# A nanobody against a Canibacter divalent metal cation transporter

The site on this Canibacter Fe/Co/Zn/Cd transporter poses a mixed chemical problem. Helices, strands and loops bring leucines and an isoleucine close to acidic side chains, a histidine and exposed backbone. A binder has to cover the nonpolar surface without leaving the polar groups short of partners.

The target sequence, possibly a single domain of the protein, was: MTSTSPAGAQPSDNELLQQLEAELLQITNIDRVVRVTLFHIDGETLVVGAKVSLPAELEMRQVSAALTVAERRINRLLPAAKHIFVTPDVYFDDTLTASTSTIVTLSYD

The starting nanobody was: QVQLQESGGGLVQAGGSLRLSCAASGSISRSSYMTWYRQAPGKQREWVATMYLPLLIRYASSVEGRFTLSRDNAKNTVYLQMNSLKPEDTAVYYCNLKDNGNSYWGQGTQVTVSS

Folding the sequences together gives this model.
């Protein structure tokens, strides 16, 4: 059975997610955090996905550098993360974007 | 080298409580994290709970709401508080420490819940 259920909210979940977002916002060329998602898979694997906004006019080298710093900052806060994926975006429409940062527990039977 | 010692197991009536301890000796890094597993006779080892960080604790659905992890950093000890115990919780409980790609296991402590 593949079960995807949101874990019950832990008192500290928002605090952790806010710390991650605040770290990412300090990085040169990152102007917005769209979301941070933590996946906890089968009790064994912690994976982090982050979507960040950067100015559209940056060169690929500048984007790559910002994403690399972001990955290292996340790894510092979450040393147990096995995989970290940081995705760039250039989307600015605040009327369409609500914070969706979350922690998801996934189980496979 | 890291050594783990579990304690606190025993026999308890259904509805009762136990607190398991897992004490780690030796040098461990800040990236280390601790997990409890359990294994009943004739069954596969089952994940129970993991503390990645004080702010990031996750539980198996079968124990969520009944079991609570906590840690005493001064003693390098993680506690599993088990409340509202059921016969289905009967198992040998093992703690596991992952540190810098290495995995360390304790010898296990027996928990038996009678109806």
């Amino acid at each position: 059975m593949t079960s995807t259920s949101p874990a019950g909210a832990q008192p500290s979940d928002n605090e952790l997610l806010q710390q991650l977002e605040a770290e990412l916002l300090q990085i040169t060329n990152i102007d917005r955090v769209v979301r941070v998602t933590l996946f906890h898979i089968d009790g064994e694997t912690l994976v982090v996905g982050a979507k960040v906004s950067l100015p559209a006019e940056l060169e690929m080298r500048q984007v790559s550098a910002a994403l690399t710093v972001a990955e290292r900052r996340i790894n510092r806060l979450l040393p147990a993360a096995k995989h970290i994926f940081v995705t760039p975006d250039v989307y600015f429409d605040d009327t369409l974007t609500a914070s969706t940062s979350t922690i998801v527990t996934l189980s496979y039977d | 080298q890291v050594q783990l010692q579990e304690s606190g197991g025993g026999l308890v009536q259904a509805g009762g409580s136990l607190r398991l301890s897992c004490a780690a000796s030796g040098s461990i890094s800040r990236s280390s994290y601790m997990t409890w597993y359990r294994q009943a006779p004739g069954k596969q080892r089952e994940w129970v709970a993991t503390m990645y960080l004080p702010l990031l604790i996750r539980y198996a659905s079968s124990v969520e709401g009944r079991f609570t992890l906590s840690r005493d950093n001064a003693k390098n000890t993680v506690y599993l508080q088990m409340n509202s115990l059921k016969p289905e919780d009967t198992a040998v409980y093992y703690c596991n420490l992952k540190d810098n790609g290495n995995s360390y296991w304790g010898q296990g402590t027996q928990v038996t819940v009678s109806s």

Residues are numbered sequentially along each chain, not by an antibody scheme. All structures and binding effects here came from computation rather than measurement. Each mutant was built on, and compared with, the working design, meaning the best one up to that point.

## CDR1, CDR2 and the target's Pro79 loop

With binder tyrosine 52 to lysine and leucine 53 to tryptophan, the interface was predicted to bind far worse. In CDR2, Tyr52 had hydrogen-bonded to target His40 and rested against Leu46 and Ala80, while Leu53 met target Leu78. The mutant could not be placed reliably. A charge beside nonpolar surface or the bulky indole could have been responsible, but the two were not separated.

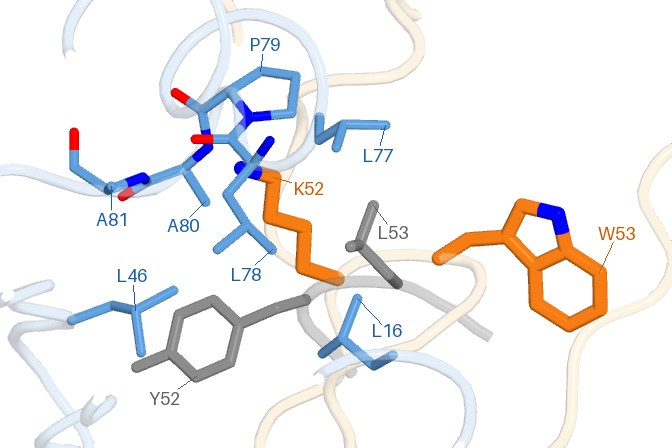
Tyrosine 52 to lysine and leucine 53 to tryptophan, overlaid on the earlier pose near target Leu46, Leu78 and Ala80, with old side chains gray, new ones orange and target residues blue. These views use one predicted model apiece and draw its polar contacts as dashes; a bond that most other predictions lack is treated as absent in the text.

Serine 31 to proline made the binder far inferior to the working design in predicted binding. The CDR1 serine had lain against target Pro79, and the mutant had no dependable pose. Proline restricts the backbone and removes its amide hydrogen, which may have distorted the loop.

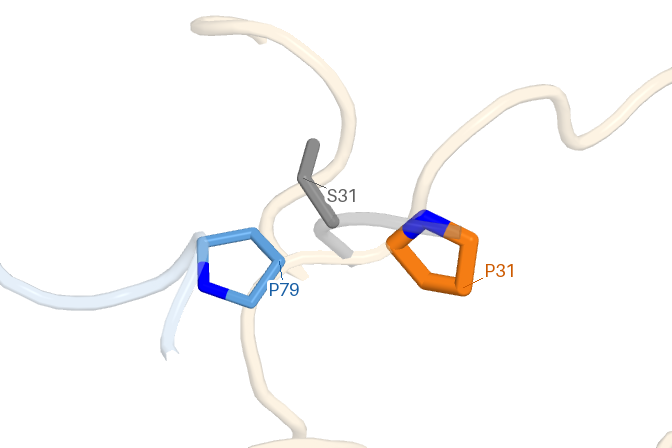
Serine 31 to proline, overlaid on the earlier pose beside target Pro79.

Given serine 31 to phenylalanine, the binder was expected to bind less readily. An aromatic ring can stack on proline, yet the serine's contact with target Pro79 gave way to an uncertain placement. This position may favor a small residue that leaves the backbone free.

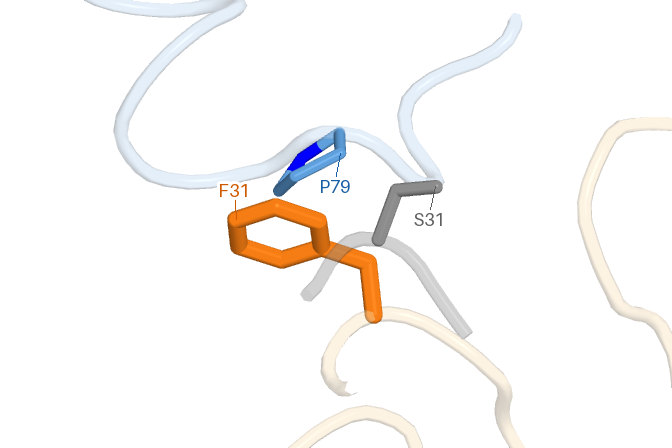
Serine 31 to phenylalanine beside target Pro79.

The sequence containing tyrosine 59 to arginine bound much more loosely in the model. This CDR2 tyrosine had no persistent target contact at that stage, so contacts did not explain why the mutant lacked a trustworthy pose. The ring may have supported the nanobody's own structure.

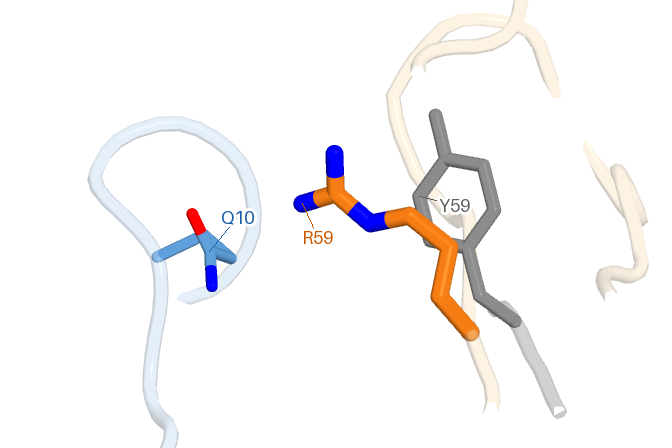
Tyrosine 59 to arginine near target Gln10.

Against the working design, the isoleucine 57 to leucine mutant was predicted to bind tighter. Neither side chain at this CDR2 position held a contact with the target, so any benefit was presumably indirect. The mutant became the working design.

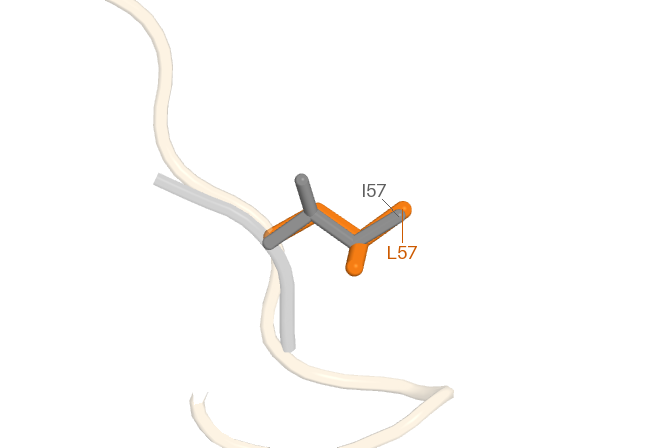
Isoleucine 57 to leucine, with no target residue close enough to draw.

The computed effect of arginine 30 to proline on binding was detrimental. The CDR1 arginine had leaned on target Pro79, whereas proline made no lasting contact. Lost reach or a stiffer loop could account for this, and Arg30 stayed.

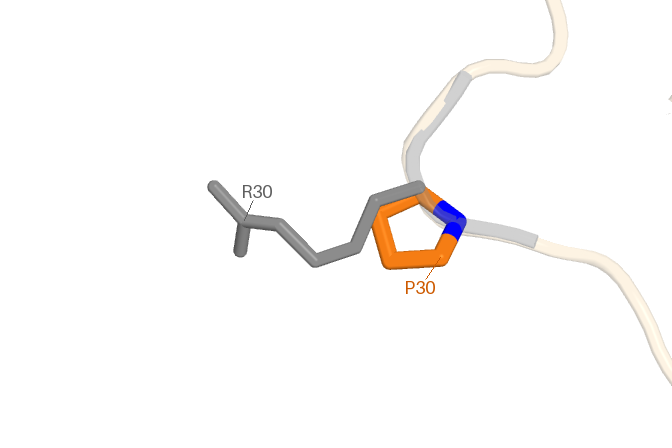
Arginine 30 to proline, with the old binder overlaid on the new pose and no target residue within drawing range.

With leucine 53 to threonine and leucine 57 to isoleucine, the interface was predicted to bind better. Leu53 had pressed against target Leu78, while the smaller, more polar threonine only grazed Leu77 and Leu78. The restored Ile57 brushed target Gln10. Both were carried forward. Because isoleucine had earlier fared worse than leucine at 57, threonine was the likelier contributor, although it was never tested alone.

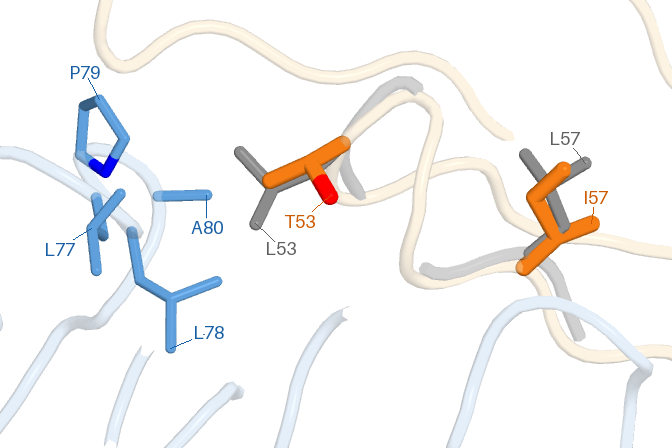
Leucine 53 to threonine and leucine 57 to isoleucine, with target Leu77, Leu78, Pro79 and Ala80.

## Around the target's Glu44

Threonine 35 to isoleucine made the binder superior to the working design in modelled binding. The CDR1 threonine had scarcely reached target Gly43, but isoleucine settled against Glu44, plausibly covering the nonpolar part of its side chain. Binder Tyr33 moved from Gly43 to Glu44. Framework Trp47 left target Asp42 and gained contact with Gly43, including a backbone hydrogen bond. Ile35 was kept.

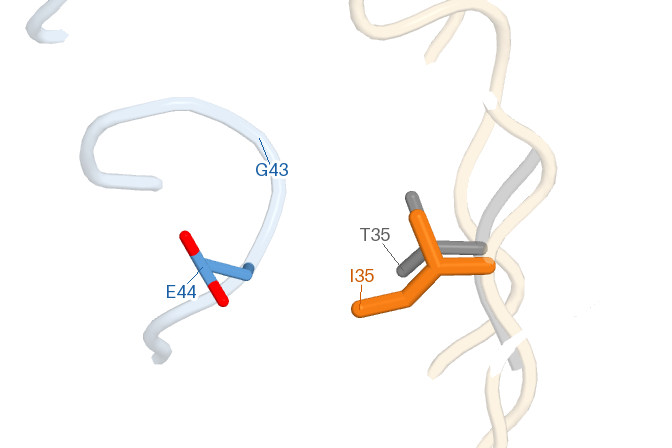
Threonine 35 to isoleucine beside target Gly43 and Glu44.

Given tyrosine 33 to phenylalanine and isoleucine 57 to leucine, the binder was expected to bind more readily. Phe33 in CDR1 preserved the ring's contacts with target Glu44 and Ala80 but gave up the hydrogen bond to the Glu44 backbone, suggesting that the hydroxyl was dispensable. Position 57 still only skimmed target Gln10. Both mutations were kept, and since leucine at 57 had helped before, the gain could not be assigned to Phe33.

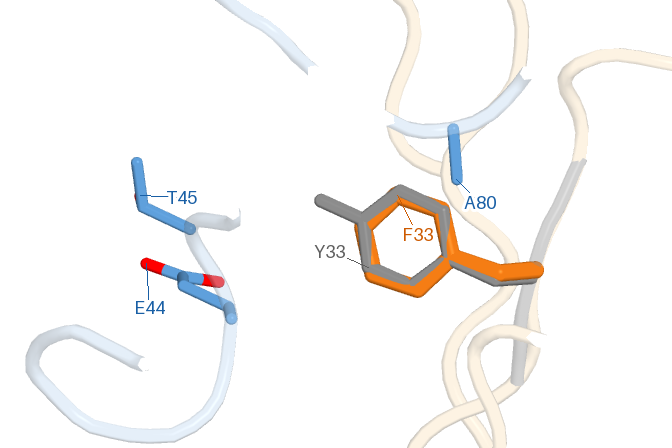
Tyrosine 33 to phenylalanine near target Glu44, Thr45 and Ala80.

The sequence containing lysine 98 to asparagine bound more loosely in the prediction. The CDR3 lysine had run alongside target Glu44 and formed a salt bridge with it. Asparagine, shorter and neutral, hardly reached the glutamate, which probably explained the loss. Lys98 stayed.

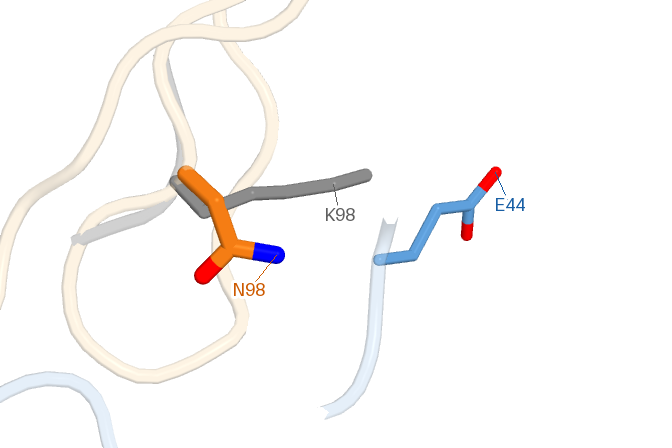
Lysine 98 to asparagine beside target Glu44.

## The target's Asp13 helix and the edges of the site

Against the working design, the mutant with phenylalanine 33 to alanine and arginine 58 to tyrosine was predicted to bind far more weakly. Phe33 had covered target Glu44 and Ala80. Arg58, in CDR2, had formed a salt bridge with target Asp13 while lying across His40 and Ile103. No convincing pose emerged, and the loss of the ring could not be distinguished from the loss of the charge.

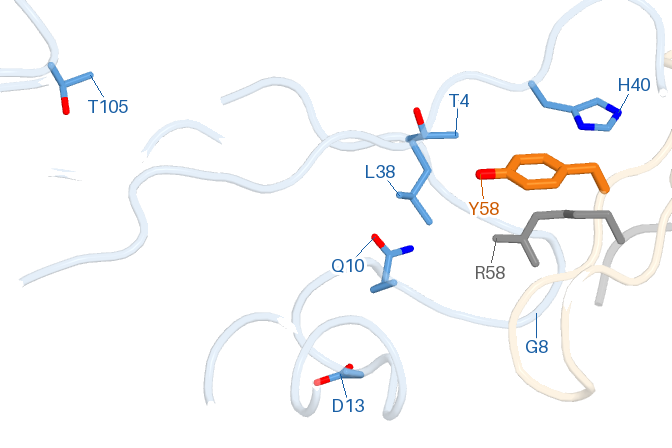
Arginine 58 to tyrosine near target Asp13, Leu38, His40 and Thr105.

The computed effect of arginine 58 to methionine alone was strongly detrimental. Methionine retained the contacts with target His40 and Ile103 but could not pair with Asp13. Binder Leu55 also lost target Ser12 and Glu15, and Trp47 traded its Gly43 hydrogen bond for contact with Asp42. A long nonpolar chain was apparently not enough without the positive charge.

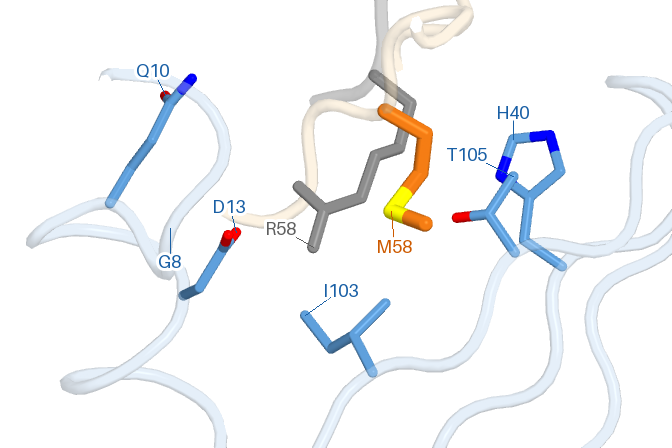
Arginine 58 to methionine near target Asp13, His40 and Ile103.

With serine 31 to tryptophan, the interface was predicted to bind far worse. The indole kept the contact with target Pro79 and added Asn75, but framework Glu64 lost its hydrogen bond to target Gln10. Bulk at this edge may have nudged the whole binder, consistent with the phenylalanine result.

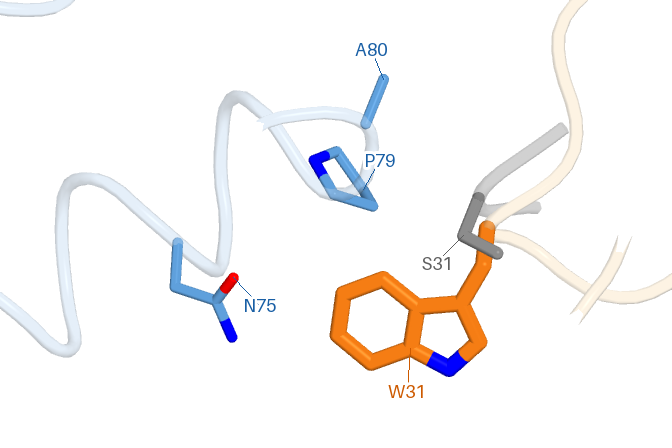
Serine 31 to tryptophan beside target Asn75, Pro79 and Ala80.

Leucine 55 to valine made the binder inferior to the working design in predicted binding. This CDR2 leucine had nestled against target Ser12, Glu15 and Leu16, with its backbone hydrogen-bonded to Ser12. Valine sustained none of these contacts, and the pose shifted. Binder Leu56 lost target Ile103, and Glu64 lost Gly8 and Gln10. The shorter, beta-branched side chain probably could not reach the helix.

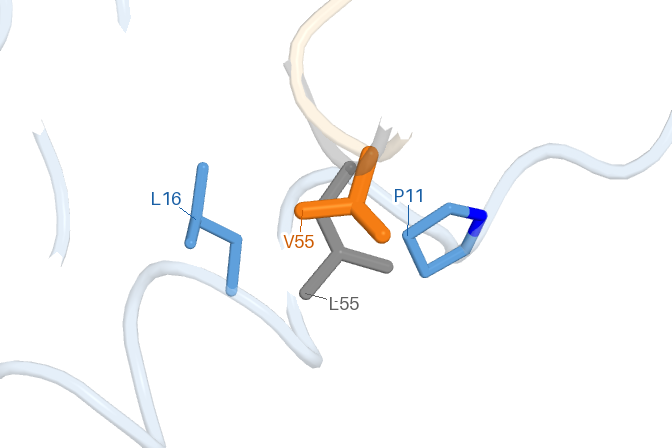
Leucine 55 to valine near target Pro11 and Leu16, with the old binder overlaid on the new pose.

## The target's strands at His40 and Leu46

Given tyrosine 52 to phenylalanine, the binder was expected to bind much less readily. Tyr52 had hydrogen-bonded to target His40 and the Thr45 backbone. Phenylalanine still touched His40, Glu44 and Leu46 and picked up Gly43, but could make neither bond. Binder Lys98 lost its Glu44 salt bridge and Trp47 its Gly43 hydrogen bond, despite small new contacts nearby. Unlike the hydroxyl at 33, this one appeared to organize the surrounding polar network.

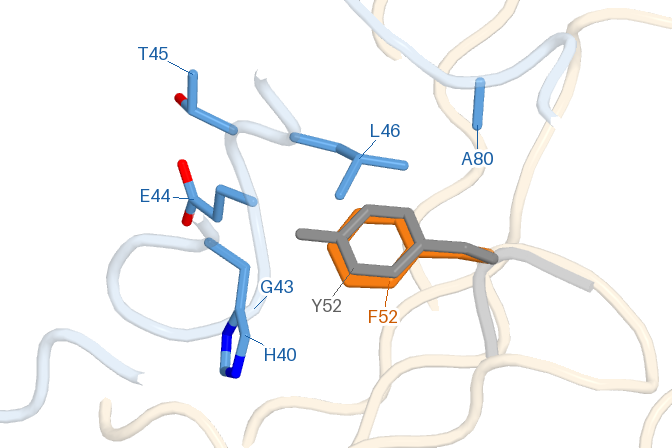
Tyrosine 52 to phenylalanine among target His40, Glu44, Thr45 and Leu46.

The sequence containing leucine 56 to glycine bound far more loosely in the model. This CDR2 leucine had filled a hydrophobic patch formed by target Leu16, Leu38, Leu46 and Ile103. With glycine the binder found no reliable position, probably because the patch was left uncovered and the loop more flexible.

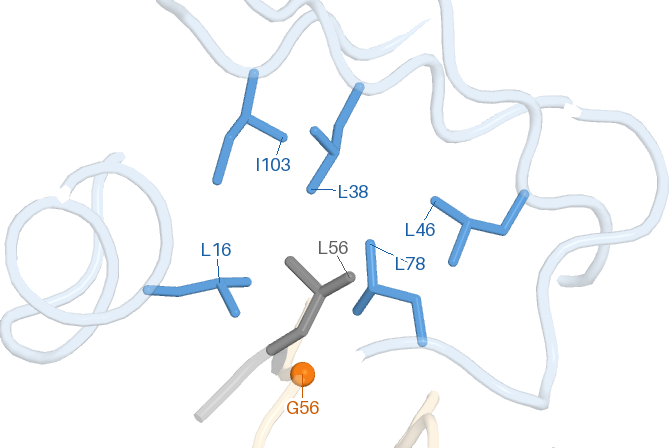
Leucine 56 to glycine, overlaid on the earlier pose among target Leu16, Leu38, Leu46 and Ile103.

Against the working design, the leucine 56 to isoleucine mutant was predicted to bind much more weakly. Isoleucine kept target Leu16 and met Leu78, but lost Leu38, Leu46 and Ile103. Binder Leu55 also lost target Ser12 and Glu15, and Tyr59 lost Gln10. Since the two side chains are isomers, the patch seemed to need leucine's shape as well as its hydrophobicity.

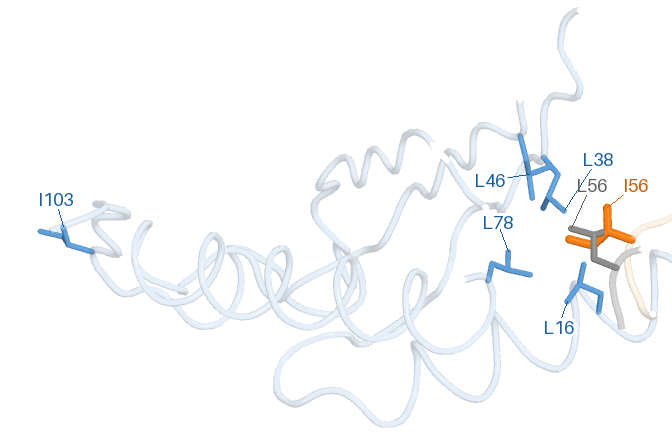
Leucine 56 to isoleucine among target Leu16, Leu38, Leu46, Leu78 and Ile103.

## What this target wants from a binder

The best design combined tyrosine 33 to phenylalanine, threonine 35 to isoleucine, leucine 53 to threonine and isoleucine 57 to leucine. It was predicted to bind far better than the start, with a confidently modelled interface.

Its sequence was: QVQLQESGGGLVQAGGSLRLSCAASGSISRSSFMIWYRQAPGKQREWVATMYTPLLLRYASSVEGRFTLSRDNAKNTVYLQMNSLKPEDTAVYYCNLKDNGNSYWGQGTQVTVSS

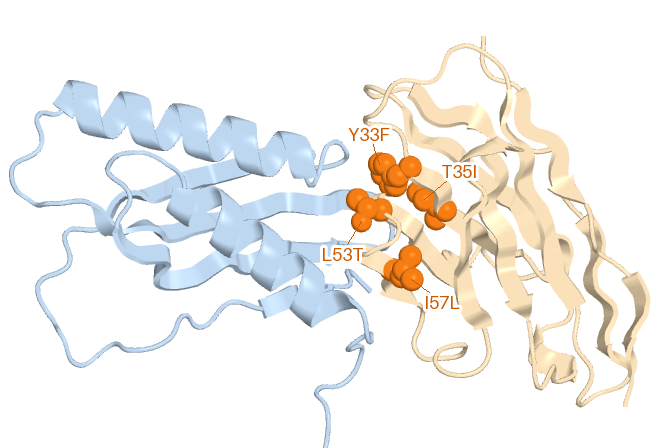
The final complex, with the target pale blue, the binder pale orange and side chains that differ from the start as orange spheres.

The predictions favored an interface carried largely by CDR2: leucine at 56 in the target's hydrophobic patch, leucine at 55 against its helix, tyrosine at 52 bonding to His40 and the Thr45 backbone, and arginine at 58 pairing with Asp13. Around target Glu44, they favored lysine at 98 for the charge, with isoleucine at 35 and an aromatic ring at 33 as cover. Threonine at 53 and leucine at 57 accompanied gains despite little direct contact.

They disfavored proline at binder positions 30 and 31, large rings at 31, arginine at 59, shorter or beta-branched replacements for the leucines at 55 and 56, and removal of either salt bridge or the Tyr52 hydroxyl.